An arginine stands at the centre of this site, in a short loop between two strands of the target, a DUF2283 domain-containing protein from Chryseobacterium. The binder is an antibody Fv. Every structure here is modelled, so every effect on binding is a prediction rather than a measurement.

Target: MKVFDYQNQDGKFIFISKDFPKSIEEKEVNLPKSIVIDYEIKHNATTHELHIKESRNGNILVYDVTNLSHNTLQKLIEDIKKSIRMNNFYLHKHFIPVS

Starting design: VH: EVQLVQSGPELKKPGASVKVSCKASGYTFTFFDINWVRQAPGQGLEWMGWIDTNTGEPTYADDFKGRFVFSLDTSVSTAYLQISSLKAEDTAVYYCERIFPDSNWGQGTLVTVSS VL: DIQVTQSPSSLSASVGDRVTITCITSTDVYSNVNWYQQKPGKVPKLLISGAKYRQPGVPSRFSGSGSGTDFTLTISSLQPEDVATYYCLQNKYDTRTFGQGTKVEIK

Backbone model:
């Protein structure tokens, strides 16, 4: 899924997506902040992929972020890092046992 | 200790309905999804789908869209699988699984459909 | 749905042999592959998650590799207690599909 913009809303990330060039229609794709527990950026020759680990099933969600500007991508990464820190603290303290 | 405890075996006639329960303990039930898996006698594993234990929203694999219904009772940390209009080919062991953060399986529920 | 083809369907090997089981997906699943072991009469057990991450308590002779569409489970030195059917599962976000299984027996 190709991402062209992102919005930081209370409780969720909103990705603005298009199936360009097949369609110019914008679609909103929501990612709840509370389920984001890890991330990785993978670079290949032509694309940059954001890999998100979610906490409900342990799946890896993949977003093509090649079309985000450098500044927008950096802001997105910082917002993701904040959510991961909050989620890991919260899960560790209240819901996942520790030794 | 995390445990998923399923209801006991069922013997049913074609056309009847069955409801299998999967009671979770040892963790916060609404934080992790419950997956359902079928294994017919002598056959491999088939993924049936999952239910979001927070919202109650089910997701079904294509072959299980129809007579198969996932549901919850979060007050007792229990997931349910209901199968209507039972057929002989529904004879199988049905498992529930919490796959994340660690994989935990229920013990399985044998449903036998015979005339 | 994503198709998952597992090979071989069965194999027979001697104790100490290296065993390789492959799993091919019809589309890119990144690293979203799990490997399960099911011994006769037992519930399935997760061995490997995320294509390569061994679960706690799983012997080091089990290893997983691959990404994209081609995945491998390797048993470096087959032991008698490894007699089981092995399944790969692709678990890319909105779908899950088991391979048909590989039955491993001792000669």
């Amino acid at each position: 899924m190709k991402v062209f913009d992102y919005q930081n809303q209370d409780g969720k990330f909103i990705f603005i997506s298009k199936d360009f060039p097949k369609s110019i229609e914008e679609k909103e794709v929501n990612l709840p902040k509370s389920i984001v527990i890890d991330y990785e950026i993978k670079h290949n020759a032509t694309t940059h992929e954001l890999h998100i680990k979610e906490s409900r099933n342990g799946n890896i969600l993949v977003y093509d972020v090649t079309n985000l500007s450098h500044n927008t991508l950096q802001k997105l990464i910082e917002d993701i890092k904040k959510s991961i820190r909050m989620n890991n603290f919260y899960l560790h303290k209240h819901f996942i046992p520790v030794s | 200790e995390v445990q998923l405890v399923q209801s006991g075996p069922e013997l049913k006639k074609p056309g009847a309905s069955v409801k299998v329960s999967c009671k979770a303990s040892g963790y916060t039930f609404t934080f992790f999804d419950i997956n359902w898996v079928r294994q017919a006698p002598g056959q491999g594993l088939e993924w049936m789908g999952w239910i979001d234990t927070n919202t109650g929203e089910p997701t079904y694999a294509d072959d299980f869209k129809g007579r198969f219904v996932f549901s919850l009772d979060t007050s007792v940390s229990t997931a349910y699988l209901q199968i209507s209009s039972l057929k002989a080919e529904d004879t199988a062991v049905y498992y529930c699984e919490r796959i994340f953060p660690d994989s935990n399986w229920g013990q399985g529920t044998l449903v036998t459909v015979s005339s | 749905d994503i198709q998952v083809t597992q090979s071989p369907s069965s194999l027979s090997a001697s104790v100490g042999d290296r065993v390789t089981i492959t799993c091919i997906t019809s589309t890119d699943v990144y690293s979203n592959v799990n490997w399960y072991q099911q011994k006769p009469g037992k519930v399935p057990k997760l061995l490997i998650s995320g294509a390569k991450y061994r679960q706690p308590g799983v012997p080091s002779r089990f290893s997983g590799s691959g990404s994209g569409t081609d995945f491998t489970l390797t048993i470096s030195s087959l032991q008698p207690e490894d007699v089981a059917t092995y399944y790969c599962l692709q678990n890319k976000y909105d779908t899950r599909t088991f391979g048909q299984g590989t039955k491993v027996e001792i000669k």

Numbering runs sequentially along each chain. Binder residues are marked VH or VL, and unmarked residues belong to the target. Initially, the arginine, Arg56, forms salt bridges with VH Asp33 and VH Asp52. The starting design is the first running best.

## Mutant 1: VL 30 and 32

Arginine goes in place of VL Tyr30, which rests against His51 and Val62, and methionine in place of VL Asn32, which hydrogen-bonds to the Ile60 backbone. With these mutations, the complex is predicted to form less readily. No reliable pose emerges, but methionine's side chain cannot reproduce that bond, which may contribute.

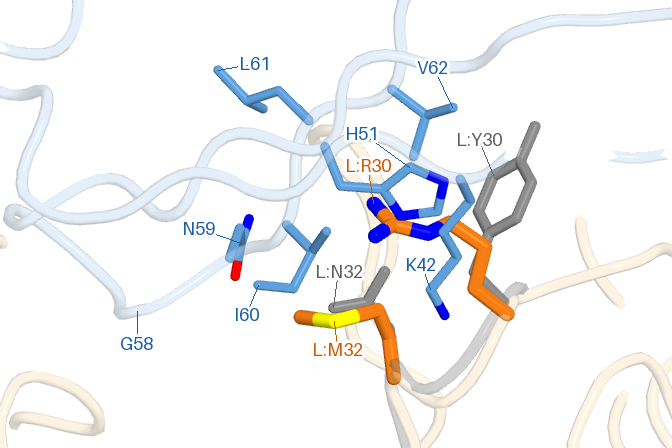
VL Arg30 and VL Met32, overlaid on the earlier pose near His51, Ile60 and Val62, with old side chains gray, new ones orange and target residues blue. The close-ups each come from a single predicted structure, whose polar contacts are dashed; the text goes by what most predictions agree on, which may be fewer bonds.

## Mutant 2: VH 31 and 53, VL 93

This mutant has isoleucine in place of VH Phe31, arginine in place of VH Thr53 and serine in place of VL Tyr93. The originals respectively touch Tyr90 and Phe95, hydrogen-bond to Arg56, and lie against Asn59 and Leu61. Relative to the running best, it is a far poorer predicted binder. Its placement is uncertain; lost aromatic surface and a positive charge beside Arg56 are both suspects.

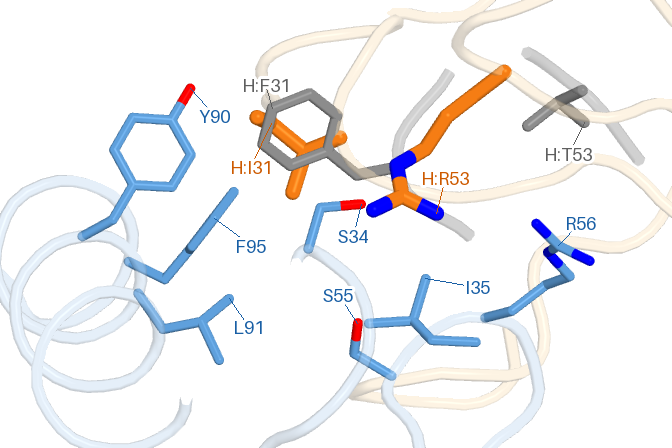
VH Ile31 and VH Arg53 with Arg56, Tyr90 and Phe95.

## Mutant 3: VH 32, VL 30

Tyrosine in place of VH Phe32, which grazes Ser55 and Arg56, accompanies arginine in place of VL Tyr30, the neighbour of His51 and Val62. The variant loses predicted affinity, and its pose is unresolved. The arginine recurs from mutant 1, suggesting a poor match for Val62, though it is never tested alone.

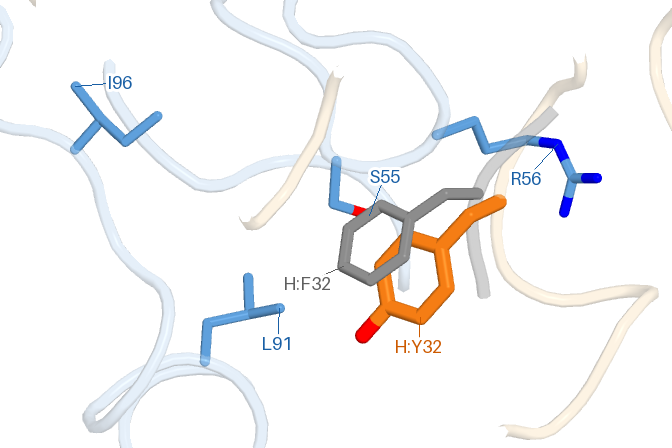
VH Tyr32 with Ser55, Arg56, Leu91 and Ile96.

## Mutant 4: VL 30 and 32

Glutamate goes in place of VL Tyr30, beside His51 and Val62, and histidine in place of VL Asn32, the partner of Ile60. The pair is likely a large setback. Without a trustworthy pose, we can only infer that charge suits the valine poorly or that histidine misses the backbone bond.

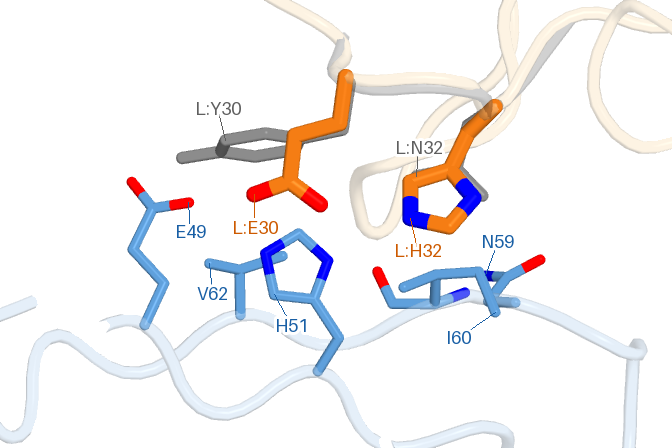
VL Glu30 and VL His32, overlaid on the earlier pose near Glu49, His51, Ile60 and Val62.

## Mutant 5: VH 30, VL 93

Valine comes in place of VH Thr30, whose backbone bonds to Arg56, and glycine in place of VL Tyr93, which touches Asn59 and Leu61. Checked in silico, this looks like a wash. VH Val30 keeps the bond, and VL Gly93 makes its own backbone bond to Asn59. Main-chain contacts probably make both positions forgiving.

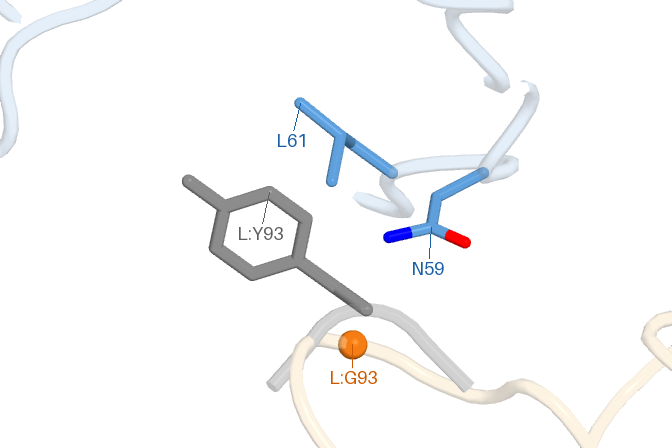
VL Gly93 with Asn59 and Leu61.

## Mutant 6: VH 33 and 99, VL 96

Serine goes in place of VH Asp33, which contacts Asn57 and holds Arg56 by salt bridge and backbone bond. Alanine goes in place of VH Ile99, which brushes Asn57, and phenylalanine in place of VL Arg96, which touches Asn57 and hydrogen-bonds to Asn59. In the model, the trio seems to help binding, and it becomes the running best.

VH Ser33 keeps the backbone bond without the salt bridge, VH Ala99 still brushes Asn57, and VL Phe96 lies against both asparagines. VH Trp50 now meets Arg56, and VL Asn91 meets Asn59. Meanwhile, VH Thr30 and VH Thr53 release Arg56, and VL Tyr30 leaves His51. Aromatic packing may outweigh the lost polar contacts, but no single mutation can take credit.

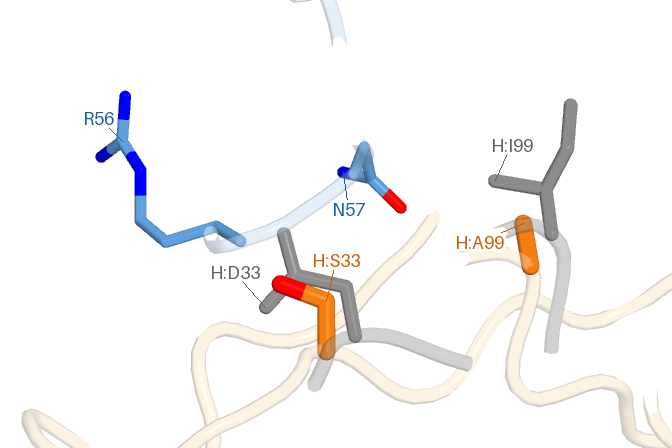
VH Ser33 and VH Ala99 with Arg56 and Asn57.

## Mutant 7: VH 32, VL 96

Tryptophan goes in place of VH Phe32, now against Phe95 and Ile96, and leucine in place of VL Phe96, which covers Asn57 and Asn59. The complex is expected to form far less readily. No convincing pose results; tryptophan may crowd its neighbours, or leucine may cover the asparagines less well than a flat ring.

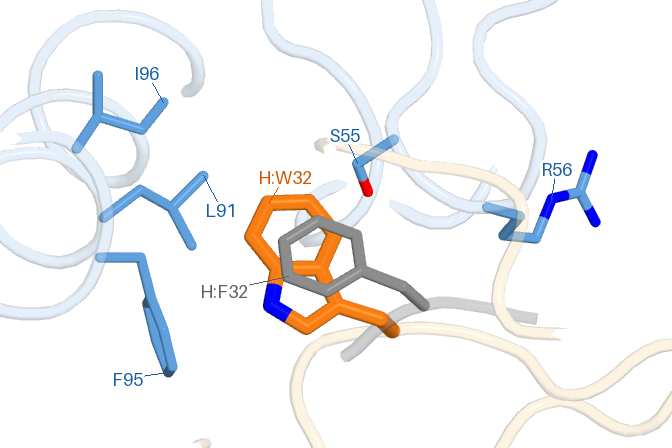
VH Trp32 with Arg56, Phe95 and Ile96.

## Mutant 8: VH 27 and 33

Here aspartate stands in place of VH Tyr27, which touches Phe95, and leucine in place of VH Ser33, backbone-bonded to Arg56. These make a much poorer predicted binder than the running best. The arrangement is unclear, but aspartate is an unpromising partner for phenylalanine, and leucine may be too bulky beside Arg56.

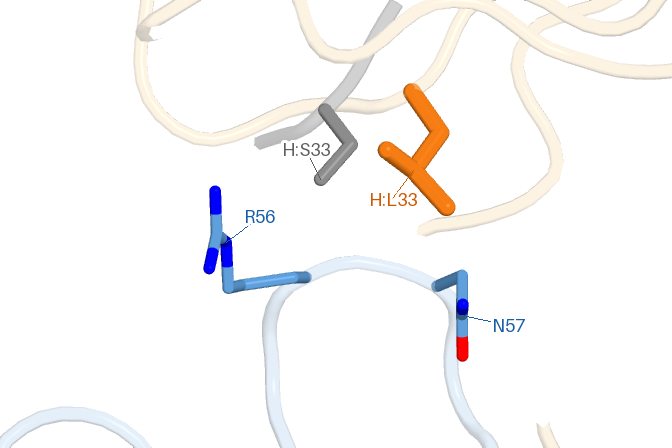
VH Leu33 with Arg56 and Asn57.

## Mutant 9: VH 26 and 102

Phenylalanine goes in place of VH Gly26 and proline in place of VH Asp102; neither original steadily touches the target. The variant gains predicted affinity and becomes the running best. The new residues make no steady contact either, so contacts do not explain the gain. An effect on loop shape is possible.

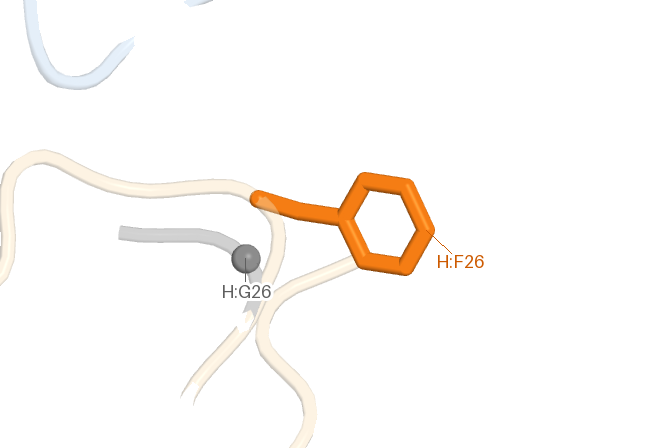
VH Phe26, with no target residue close enough to draw.

## Mutant 10: VH 100, VL 96

Leucine goes in place of VH Phe100, which nestles among Ile37, Ser55, Asn57 and Gly58, and serine in place of VL Phe96, over Asn57 and Asn59. This is likely a major setback. The model finds no dependable pose, perhaps because both rings flanking Asn57 disappear together.

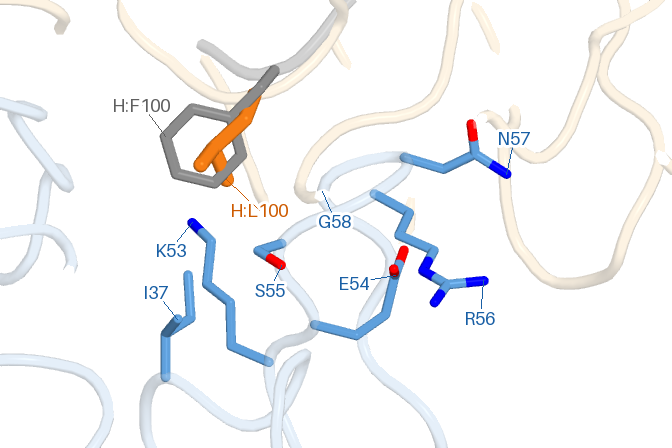
VH Leu100 with Ile37, Ser55, Asn57 and Gly58.

## Mutant 11: VH 28, VL 32

Tyrosine in place of VH Thr28, now touching His94, joins leucine in place of VL Asn32, bonded to Ile60. Computationally, this looks like a steep downgrade, with no settled pose. Leucine matches asparagine's size fairly well but lacks its amide, so the missing bond may matter; tyrosine could also crowd His94.

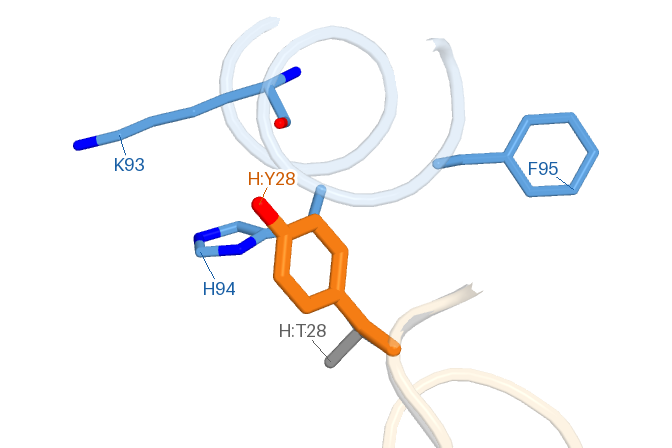
VH Tyr28, overlaid on the earlier pose near Lys93, His94 and Phe95.

## Mutant 12: VL 54 and 93

Leucine goes in place of VL Arg54, which has no steady target contact, and asparagine in place of VL Tyr93, now backbone-bonded to Asn59. The pair seems binding-neutral in the model and is not kept. VL Leu54 stays clear of the target, and VL Asn93 preserves the bond. VH Ser33 adds hydrogen bonds to Arg56 and Asn57, and VL Tyr30 regains His51, while VL Asn91 and VL Phe96 lose contacts with Asn59. These shifts may cancel.

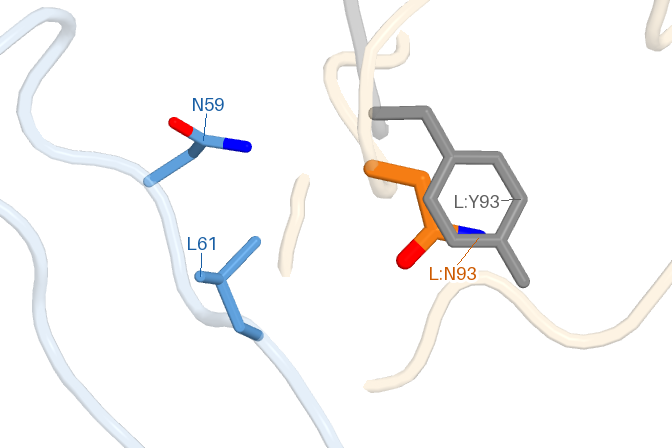
VL Asn93 with Asn59 and Leu61.

## Mutant 13: VH 28 and 100

Leucine appears in place of both VH Thr28, beside His94, and VH Phe100, between Ile37 and the Arg56 loop. The complex is predicted to form much less readily, and its geometry is uncertain. Sharing VH Leu100 with mutant 10 hints that greasiness alone cannot replace the ring, although both carry a second mutation.

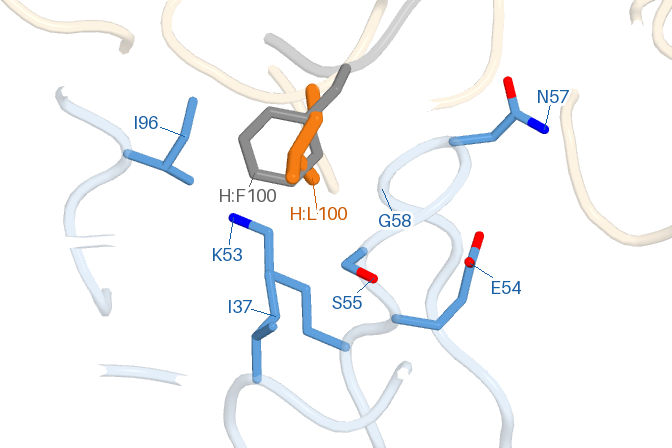
VH Leu100 with Ile37, Ser55, Asn57 and Gly58.

## Mutant 14: VH 31, VL 32

Tyrosine goes in place of VH Phe31, now against Tyr90 and His94, and valine in place of VL Asn32, bonded to Ile60. Against the running best, this is a far weaker predicted binder, lacking a credible pose. Losing the asparagine's bond is again a plausible cause, as is an awkward fit for tyrosine's hydroxyl.

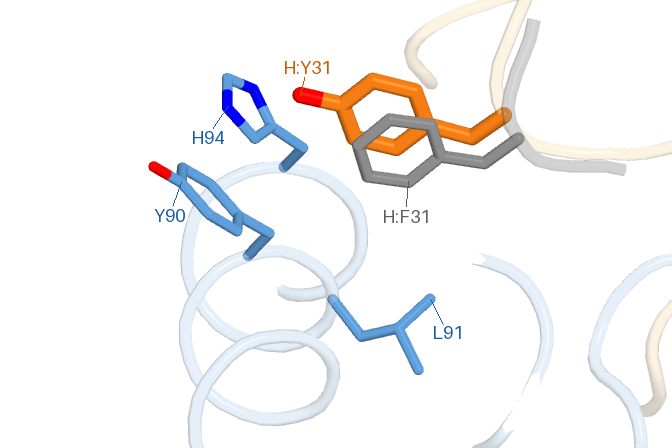
VH Tyr31, overlaid on the earlier pose near Tyr90, Leu91 and His94.

## Mutant 15: VH 33, VL 54

Alanine goes in place of VH Ser33, backbone-bonded to Arg56, and leucine in place of VL Arg54, away from the interface. The variant gains computed affinity and becomes the running best. VH Ala33 retains the bond and packing with Arg56, while VL Leu54 makes no steady contact. VL Asn91 loses a hydrogen bond to Asn59, and VL Phe96 loses contact with it. These contacts do not explain the gain, but the serine's hydroxyl appears dispensable.

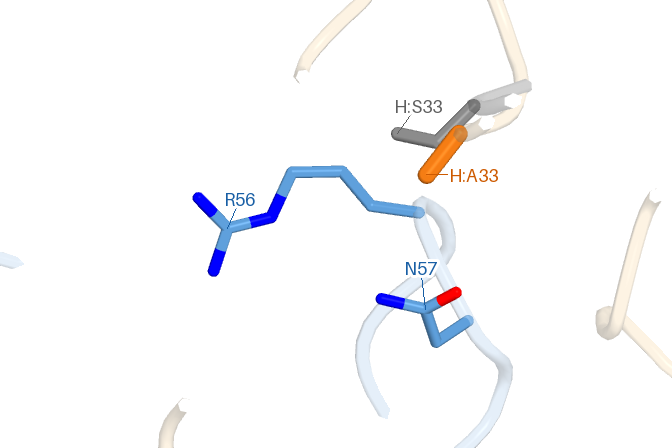
VH Ala33 with Arg56 and Asn57.

## Mutant 16: VH 100, VL 30

Histidine goes in place of VH Phe100, against Ile37, Ser55, Asn57 and Gly58, and lysine in place of VL Tyr30, against Val62. This is likely a severe setback. No firm pose is found; both mutations put more polar groups against nonpolar side chains, which may explain it.

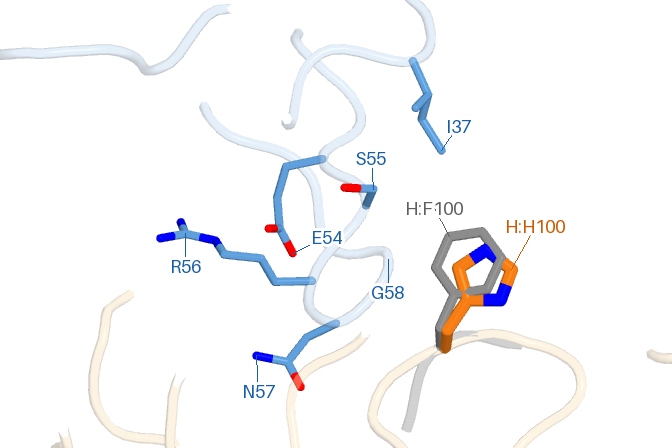
VH His100, overlaid on the earlier pose near Ile37, Ser55, Asn57 and Gly58.

## What the target asks of a binder

The best design overall is mutant 15, carrying VH Phe26, VH Ala33, VH Ala99, VH Pro102, VL Leu54 and VL Phe96. It is predicted to bind far better than the start, with moderate confidence in its interface.

Final design: VH: EVQLVQSGPELKKPGASVKVSCKASFYTFTFFAINWVRQAPGQGLEWMGWIDTNTGEPTYADDFKGRFVFSLDTSVSTAYLQISSLKAEDTAVYYCERAFPPSNWGQGTLVTVSS VL: DIQVTQSPSSLSASVGDRVTITCITSTDVYSNVNWYQQKPGKVPKLLISGAKYLQPGVPSRFSGSGSGTDFTLTISSLQPEDVATYYCLQNKYDTFTFGQGTKVEIK

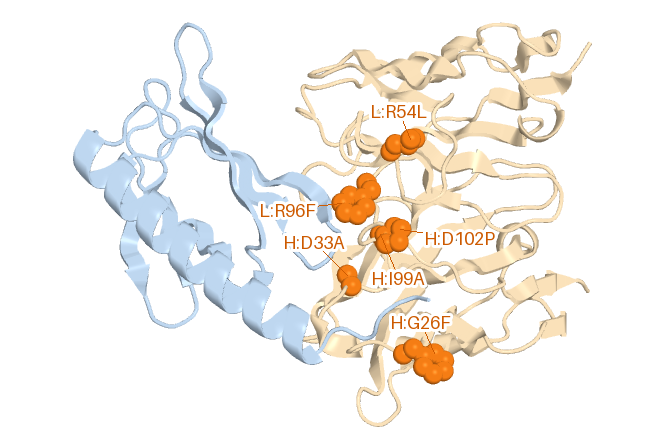
The final complex, target pale blue and binder pale orange, with side chains that differ from the start as orange spheres.

Around Arg56, the predictions favor a small residue at VH 33 making a backbone bond, VH Trp50 alongside and a salt bridge from VH Asp52. Asn57 takes a hydrogen bond from VH Asn35 and sits against phenylalanines at VH 100 and VL 96. Further out, they favor VH Phe31 against Tyr90, Leu91 and His94, VL Tyr30 against Val62, and VL Asn32 bonding to the Ile60 backbone. VL Asn91 and VL 93 reach Asn59 through backbone bonds, and the latter tolerates varied side chains.

The predictions argue against charge at VL 30, added bulk at VH 28, 32 or 33, and replacing VL Asn32 or the phenylalanines at VH 31, VH 100 and VL 96. Since every mutant combines mutations, each of these single-position lessons remains an inference.